# Tuning a nanobody against a DUF4325 domain-containing protein

Target, a DUF4325 domain-containing protein from Nitrosomonadales: MFTYQIKIADSDLASRQAAALLCAQIERRVLAGEKVAIDLSAVFSISESYADELFGVLALRYGLEWLTDHVALHNLKPFVFRAIADAIRQRLSSRSPSTPDIALLAARKALKQRQSRNI

Starting nanobody (VHH), numbered sequentially along the chain: EVQLVESGGGLVRAGGSLRLSCAASLRILDLLLIKIGWFRQDPGKEREFVAAISWRKGKTSYPDSVKGRFTISKDNARNAVYLQMNNLKPEDTAVYYCAVKNVLSPDLDNPLYWGQGTQVTVSS

A model of the two together, with the target as the first chain:
């Protein structure tokens, strides 16, 4: 399987519009059968809104298993990791806040609208 | 802010056993998107991966050098990860470090956080 390489050149990630464009690019690559690797070595800061618009949205739409299967993050600094992880966790908590996942179970009972797994 | 505290190291005879513990701070557990692992290093040598466990799924991995002898496990209630080391050999002598990575990072050699290390010495 081909892995598409993305190197983030910006040191400060704050633009919601840039996050949305990158999110769409990742979606297109994965739908085309590729994986994506993102090099974050140049990134010193990321806003909550950027992390949410990119990583939060991907986690909400596709779940954590999809994200770990298709997207790899390289060379990230600890505080950048925390922001990304927080964005992912917040979106997954709104879908699957506990075990058992009450929201997920309700979706199954609404007949065959299974969107996610317990994360 | 993130704290990893290793314990359980010491001196043991070849063939013996030790159990290492790594206690993680509460803030680290809020992420739920982590792997915790053990690495070991002798002075002047490259750091060697020993074991990892994903926090959310509990998936484990080991290199061939320790597979079948070492077992990593977690305790969610105690916020801890353990490394059970059996049938120890002199070549297992090293400083053992607890380390944290995110689940999205494939690079086992570049953890985000390290503990201070605990010495394990195996005498013949």
């Amino acid at each position: 399987m081909f892995t598409y390489q993305i190197k983030i050149a910006d040191s400060d990630l704050a633009s919601r519009q840039a996050a949305a464009l990158l999110c769409a690019q990742i979606e297109r690559r994965v739908l085309a059968g590729e994986k994506v690797a993102i090099d974050l070595s140049a990134v010193f800061s990321i806003s909550e809104s950027y992390a949410d618009e990119l990583f939060g949205v991907l986690a909400l739409r596709y779940g954590l298993e999809w994200l770990t299967d298709h997207v790899a993050l390289h060379n990230l600094k600890p505080f950048v990791f925390r922001a990304i992880a927080d964005a992912i966790r917040q979106r997954l908590s709104s879908r699957s806040p506990s075990t058992p996942d009450i929201a997920l179970l309700a979706a199954r009972k609404a007949l065959k609208q299974r969107q996610s797994r317990n994360i | 802010e993130v704290q990893l505290v290793e314990s359980g190291g010491g001196l043991v005879r070849a063939g013996g056993s030790l159990r290492l513990s790594c206690a993680a701070s509460l803030r680290i557990l809020d992420l739920l998107l982590i792997k915790i692992g053990w690495f070991r290093q002798d002075p002047g040598k490259e750091r060697e991966f020993v074991a990892a466990i994903s926090w959310r799924k509990g998936k484990t991995s080991y290199p061939d050098s320790v597979k079948g002898r070492f077992t990593i496990s977690k305790d969610n209630a105690r916020n801890a990860v353990y490394l059970q080391m059996n049938n120890l050999k002199p070549e297992d002598t090293a400083v053992y470090y607890c380390a944290v990575k995110n689940v999205l990072s494939p690079d086992l050699d570049n953890p985000l956080y390290w503990g201070q290390g605990t010495q394990v010495t195996v005498s013949s």

All structures and binding effects described here are computer predictions, and none comes from a bench measurement.

## CDR3 and CDR2 at the helix around target Thr68

The first variant, L104F, ranks higher than the starting design. In CDR3, Leu104 rests against the target's Leu67, Thr68 and Leu73 and makes a backbone-to-backbone hydrogen bond with Leu73. Phe104 keeps all of this and also reaches target Ile88 as the binder shifts. The larger ring probably fills this hydrophobic patch more completely, and the variant becomes the running best.

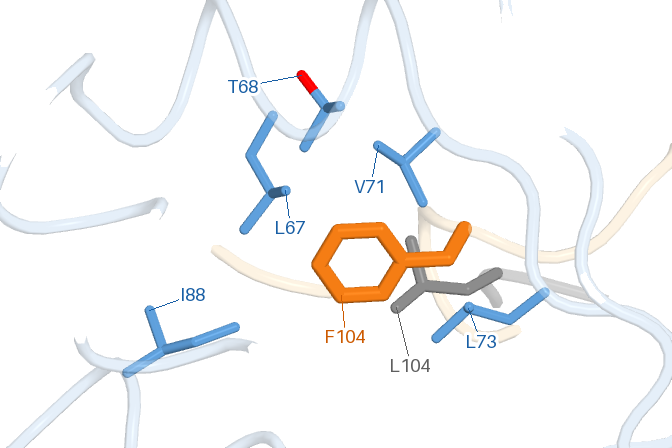
L104F beside target Leu67, Thr68, Leu73 and Ile88, with the old side chain gray, the new one orange and target residues blue. Only one of the repeated predictions is pictured each time, with dashes for its possible hydrogen bonds; the description keeps to bonds found in a majority of the models.

For L29F+K57R the predicted effect is positive. In CDR2, Lys57 lies against target Glu65, whereas Arg57 forms salt bridges with both Glu65 and Asp69, as suits a broad guanidinium group. In CDR1, Leu29 has no stable contact and Phe29 only grazes target Arg82. The binder shifts, bringing its Pro106 against target Ala72. The salt bridges are a plausible explanation, but neither substitution is isolated here. Both are carried forward.

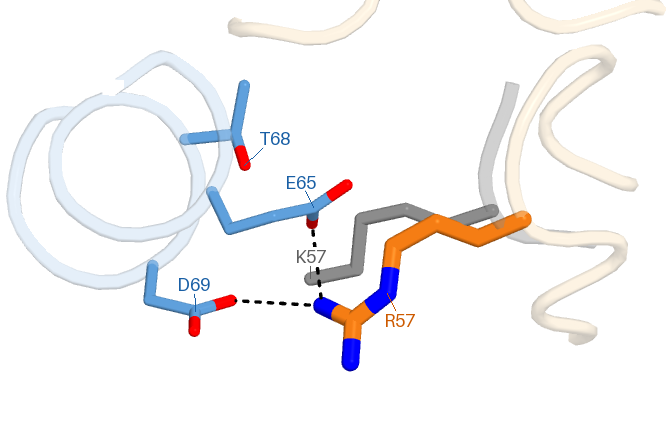
K57R with target Glu65, Thr68 and Asp69.

## The CDR3 edge near target His74

D109T ranks lower than the running best. The binder's Asp109 touches target His74 and hydrogen-bonds to it, while Thr109 makes no lasting contact, perhaps because it is neutral and has less reach. In the shifted pose, binder Arg27 gains a salt bridge to target Asp86 but approaches the like-charged Arg89, and binder Phe29 meets target Ile88. Asp109 stays.

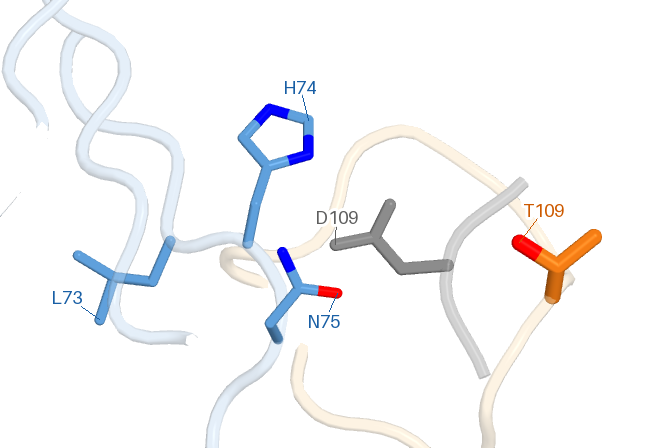
D109T next to target Leu73, His74 and Asn75.

A larger residue at the same spot, D109Y, is predicted to be harmful too. Tyr109 also loses His74, and the binder moves so that its Phe29 meets target Ile88 and Leu92 while its Arg27 nears Arg89. Since neither a small nor a large hydroxyl-bearing residue replaces aspartate, the carboxylate itself seems to matter.

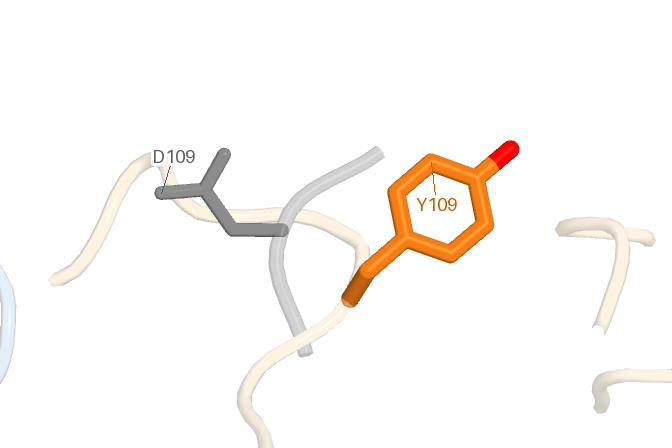
D109Y, with the old binder laid onto the new pose and no target residue near enough to draw.

N102Y+D109F ranks far lower. In the running best, CDR3's Asn102 sits against target Phe81 and Asp109 holds His74. With both made aromatic, the complex cannot be modelled reliably, so there are no new contacts to interpret. Crowding at 102 and loss of the carboxylate at 109 are both possible causes, and the pair is dropped.

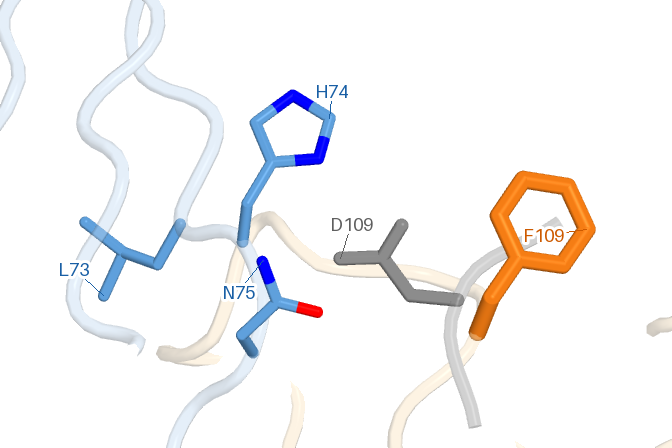
D109F near target Leu73, His74 and Asn75, with the variant laid onto the earlier design's pose.

## The face spanning target Leu64, Phe81 and Ile88

The predicted effect of R56Y+F104V is strongly negative. Arg56, in CDR2, leans on target Leu64 and forms a salt bridge with Glu65, while binder Phe104 covers the patch between Leu67 and Ile88. The variant has no trustworthy placement on the target. It removes a charge and shrinks a hydrophobic anchor at once, so the blame cannot be divided.

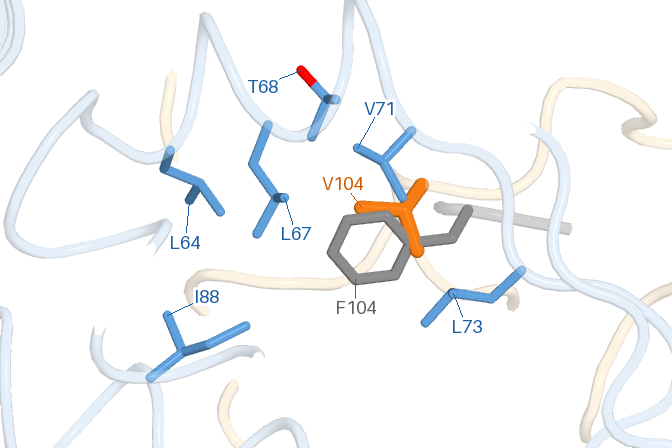
F104V among target Leu64, Leu67, Thr68, Val71, Leu73 and Ile88.

L26S+L33W also falls far below the running best, and again the binding geometry is too uncertain to read. Both positions are in CDR1: Leu26 has no regular contact, while Leu33 nestles among target Leu64, Phe81, Ala85 and Ile88. Tryptophan may be too bulky there, though serine at 26 could also unsettle the loop. Both leucines stay.

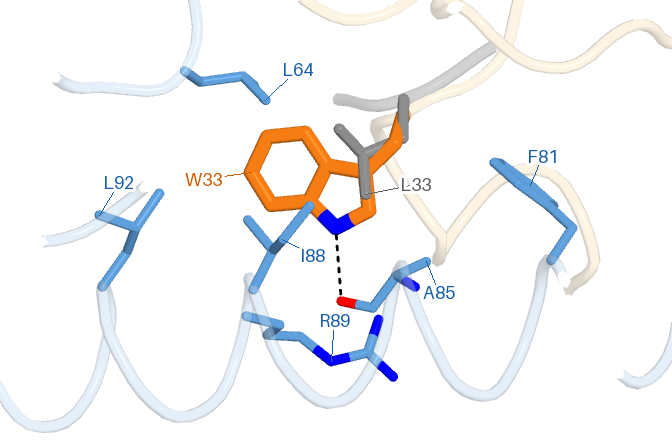
L33W facing target Leu64, Phe81, Ala85, Ile88, Arg89 and Leu92.

I34V is predicted to be helpful and joins the running best. This CDR1 residue touches target Phe81 both before and after, but the binder shifts. Its Arg27 gains a salt bridge to target Asp86 while nearing Arg89, and its Phe29 reaches Ile88. Meanwhile Arg57 loses its close packing with target Glu65, Phe104 leaves Ile88, and Pro106 leaves Ala72. One less carbon may let the loop sit better, although this mixed exchange does not clearly explain the gain.

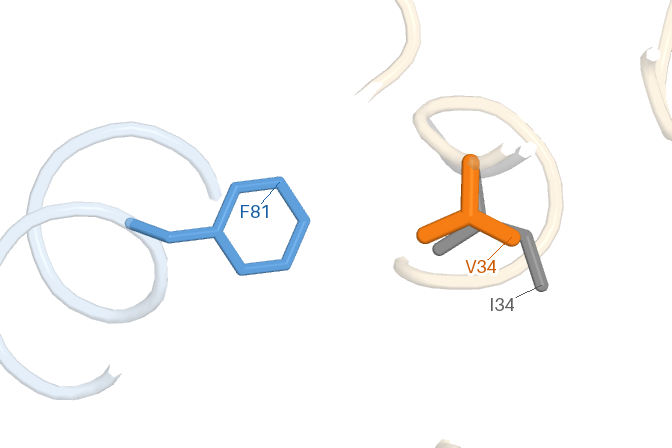
I34V against target Phe81.

## The rim of the interface

P106R is predicted to be harmless, ranking about level with the running best. Proline and arginine at this CDR3 position both lie against target His74, and the added charge finds no partner. The site appears tolerant, but with nothing gained, Pro106 remains.

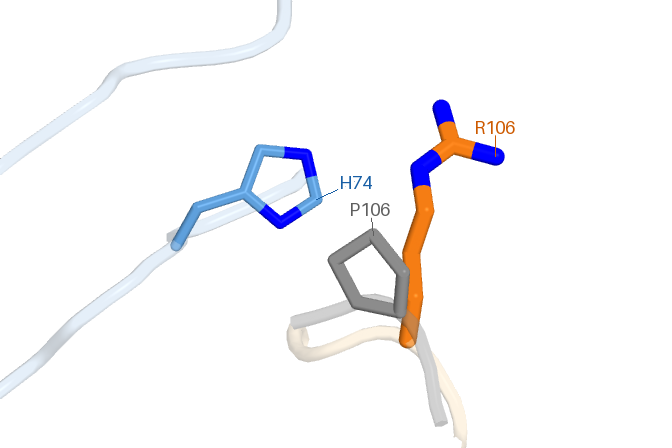
P106R alongside target His74.

D30H ranks lower. In CDR1, Asp30 only brushes target Phe81, Arg82 and Ala85, whereas His30 presses against Arg82 and hydrogen-bonds to Asp86 in a shifted pose. Those closer contacts do not explain the drop. One possibility is that a negative charge near Arg82 is worth more than the new hydrogen bond. Asp30 is kept.

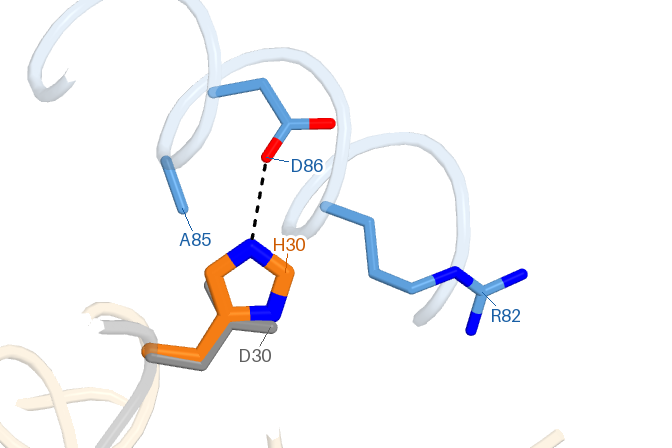
D30H near target Arg82, Ala85 and Asp86, with the old binder laid onto the new pose.

K59T leaves the ranking essentially unchanged. Neither lysine nor threonine at this CDR2 position makes a consistent contact with the target, which fits the neutral result. The substitution is not adopted.

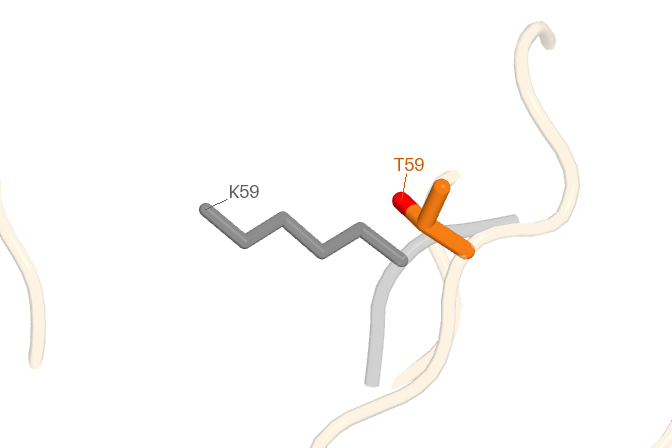
K59T, with no target residue close enough to be shown.

## CDR3 along target residues 74 to 81

N102S ranks far higher and becomes the running best. The binder's Asn102 touches target Leu76 and Phe81, while the smaller Ser102 touches only Phe81. The gains appear elsewhere in CDR3: Phe104 recovers target Ile88, and Asp109 settles against His74 and hydrogen-bonds to the backbone of Asn75. A smaller side chain probably lets the whole loop seat more closely, a reading consistent with the earlier drop for the pair containing Tyr102.

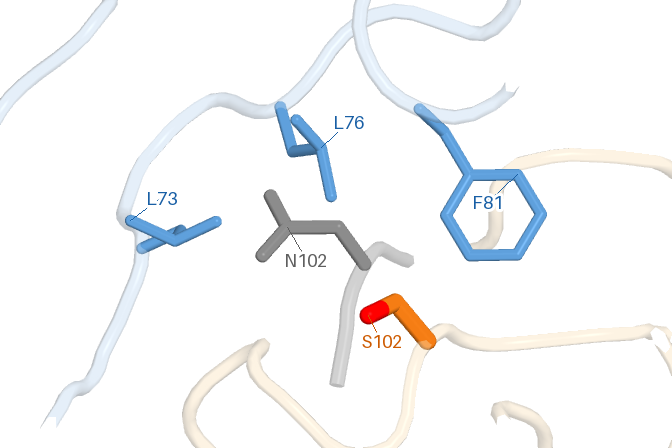
N102S with target Leu73, Leu76 and Phe81.

L112R is predicted to be very harmful. In CDR3, Leu112 fits against target Leu76, Lys77, Pro78 and Phe81, but Arg112 merely skims Asn75 and Leu76. Binder Asp109 also loses His74, and a new contact between binder Arg56 and target Glu65 does not compensate. A positive charge is likely a poor match for a largely nonpolar surface bordered by a lysine. Leu112 stays.

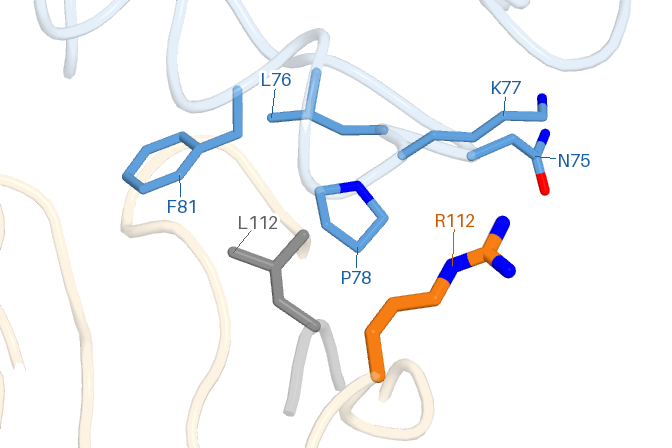
L112R beside target Asn75, Leu76, Lys77, Pro78 and Phe81.

## CDR1, CDR2 and CDR3 around the central patch

K59T, now on the design carrying Ser102, again has a neutral predicted effect. Position 59 still stays clear of the target with either side chain, and lysine is retained.

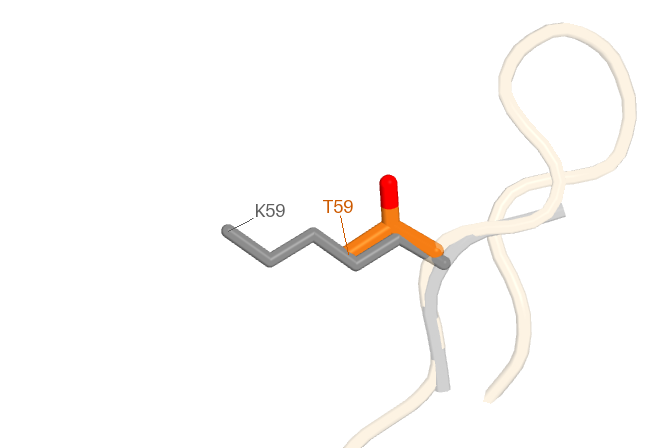
K59T, with no target residue within drawing range.

F29L+P106N ranks lower. By now the binder's Phe29 lies across target Ile88 and Arg89, and going back to leucine keeps only Arg89. Asn106 has a fainter hold on target His74 than Pro106, although binder Asp109 gains a hydrogen bond to that histidine as the pose moves. Reduced packing at either position could account for the result, and neither substitution is kept.

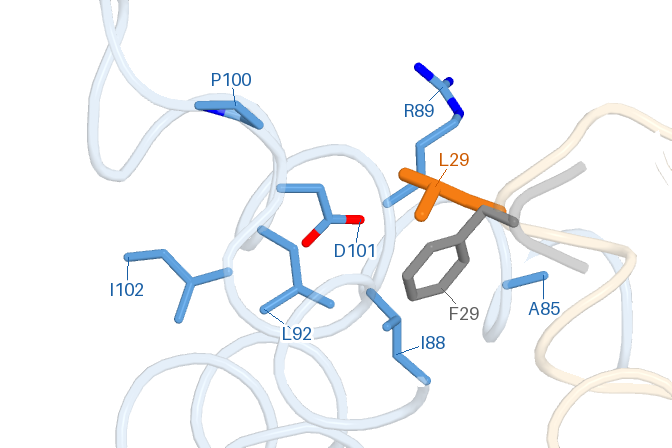
F29L with nearby target residues, including Ala85, Ile88, Arg89 and Leu92.

For R56P the predicted effect is negative. The binder's Arg56 forms a salt bridge with target Glu65, and Pro56 has no persistent contact. Losing the charge pair is the simplest explanation, though proline may also constrain the CDR2 backbone. Arg56 stays.

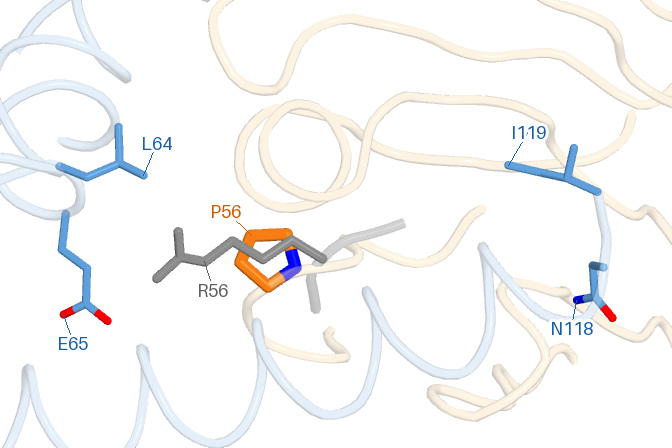
R56P near target Leu64, Glu65, Asn118 and Ile119.

L112F ranks below the running best. Phe112 touches the same target residues as leucine, namely Leu76, Lys77, Pro78 and Phe81, but over in CDR2, Arg57 loses its salt bridge to target Glu65. The local contacts do not explain the drop, though the ring might subtly alter how the binder sits. Together with the arginine result, this suggests that position 112 depends on shape as well as hydrophobicity.

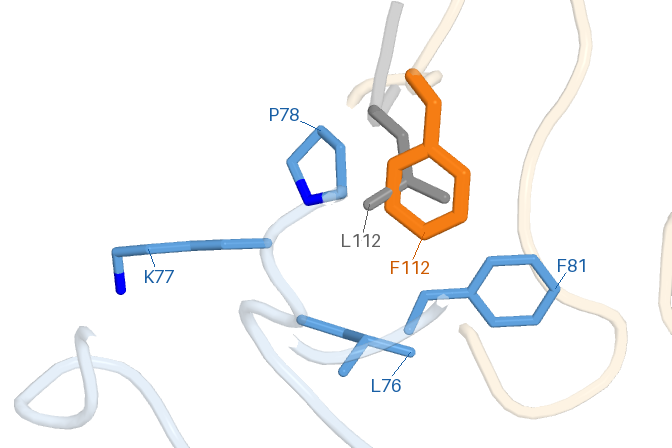
L112F against target Leu76, Lys77, Pro78 and Phe81.

## The complete interface

The best design overall carries L29F+I34V+K57R+N102S+L104F. It ranks far higher than the start, and its interface is predicted with confidence.

Final sequence: EVQLVESGGGLVRAGGSLRLSCAASLRIFDLLLVKIGWFRQDPGKEREFVAAISWRRGKTSYPDSVKGRFTISKDNARNAVYLQMNNLKPEDTAVYYCAVKSVFSPDLDNPLYWGQGTQVTVSS

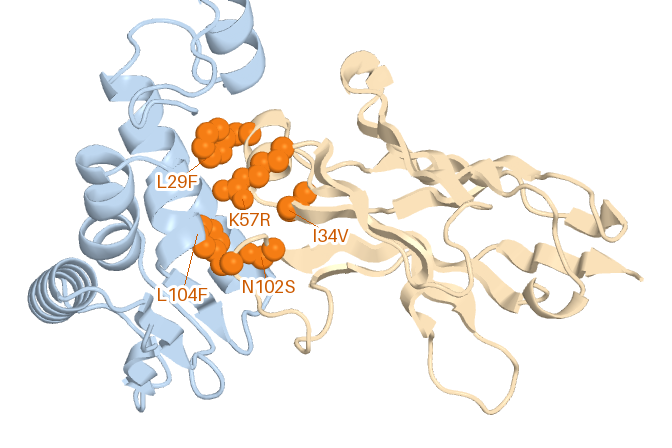
The whole final complex, with the target pale blue, the binder pale orange and side chains that differ from the start as orange spheres.

The predictions favor a closely fitted hydrophobic center. Binder position 104 does best with phenylalanine, which spans target Leu67, Thr68, Leu73 and Ile88 while its backbone bonds to Leu73. Leucine at 33 covers target Leu64, Phe81 and Ala85, and leucine at 112 fits the surface from Leu76 to Phe81. Beside Phe81, smaller residues are preferred: valine at 34 and especially serine at 102. Binder Phe29, Val103 and Tyr113 extend the contact to target Ile88, Thr68 and Pro78, although none is tested alone.

At the edges, the predictions favor complementary polar groups. Arginines at binder positions 56 and 57 face the acidic patch of target Glu65 and Asp69, and aspartate at 109 meets His74 and the Asn75 backbone. Binder Arg27 pairs with target Asp86, though it also sits near the like-charged Arg82. Position 59 tolerates threonine, and 106 tolerates arginine.

On these predictions, avoid arginine or phenylalanine at 112, histidine at 30, and replacing Asp109 or Arg56. Be cautious with bulky rings at 33 or 102 and a small residue at 104, each seen only in a pair that ranks far lower. Above all, choose side chains that let the loops settle together, since the predicted benefit of a substitution can show up in its neighbors' contacts.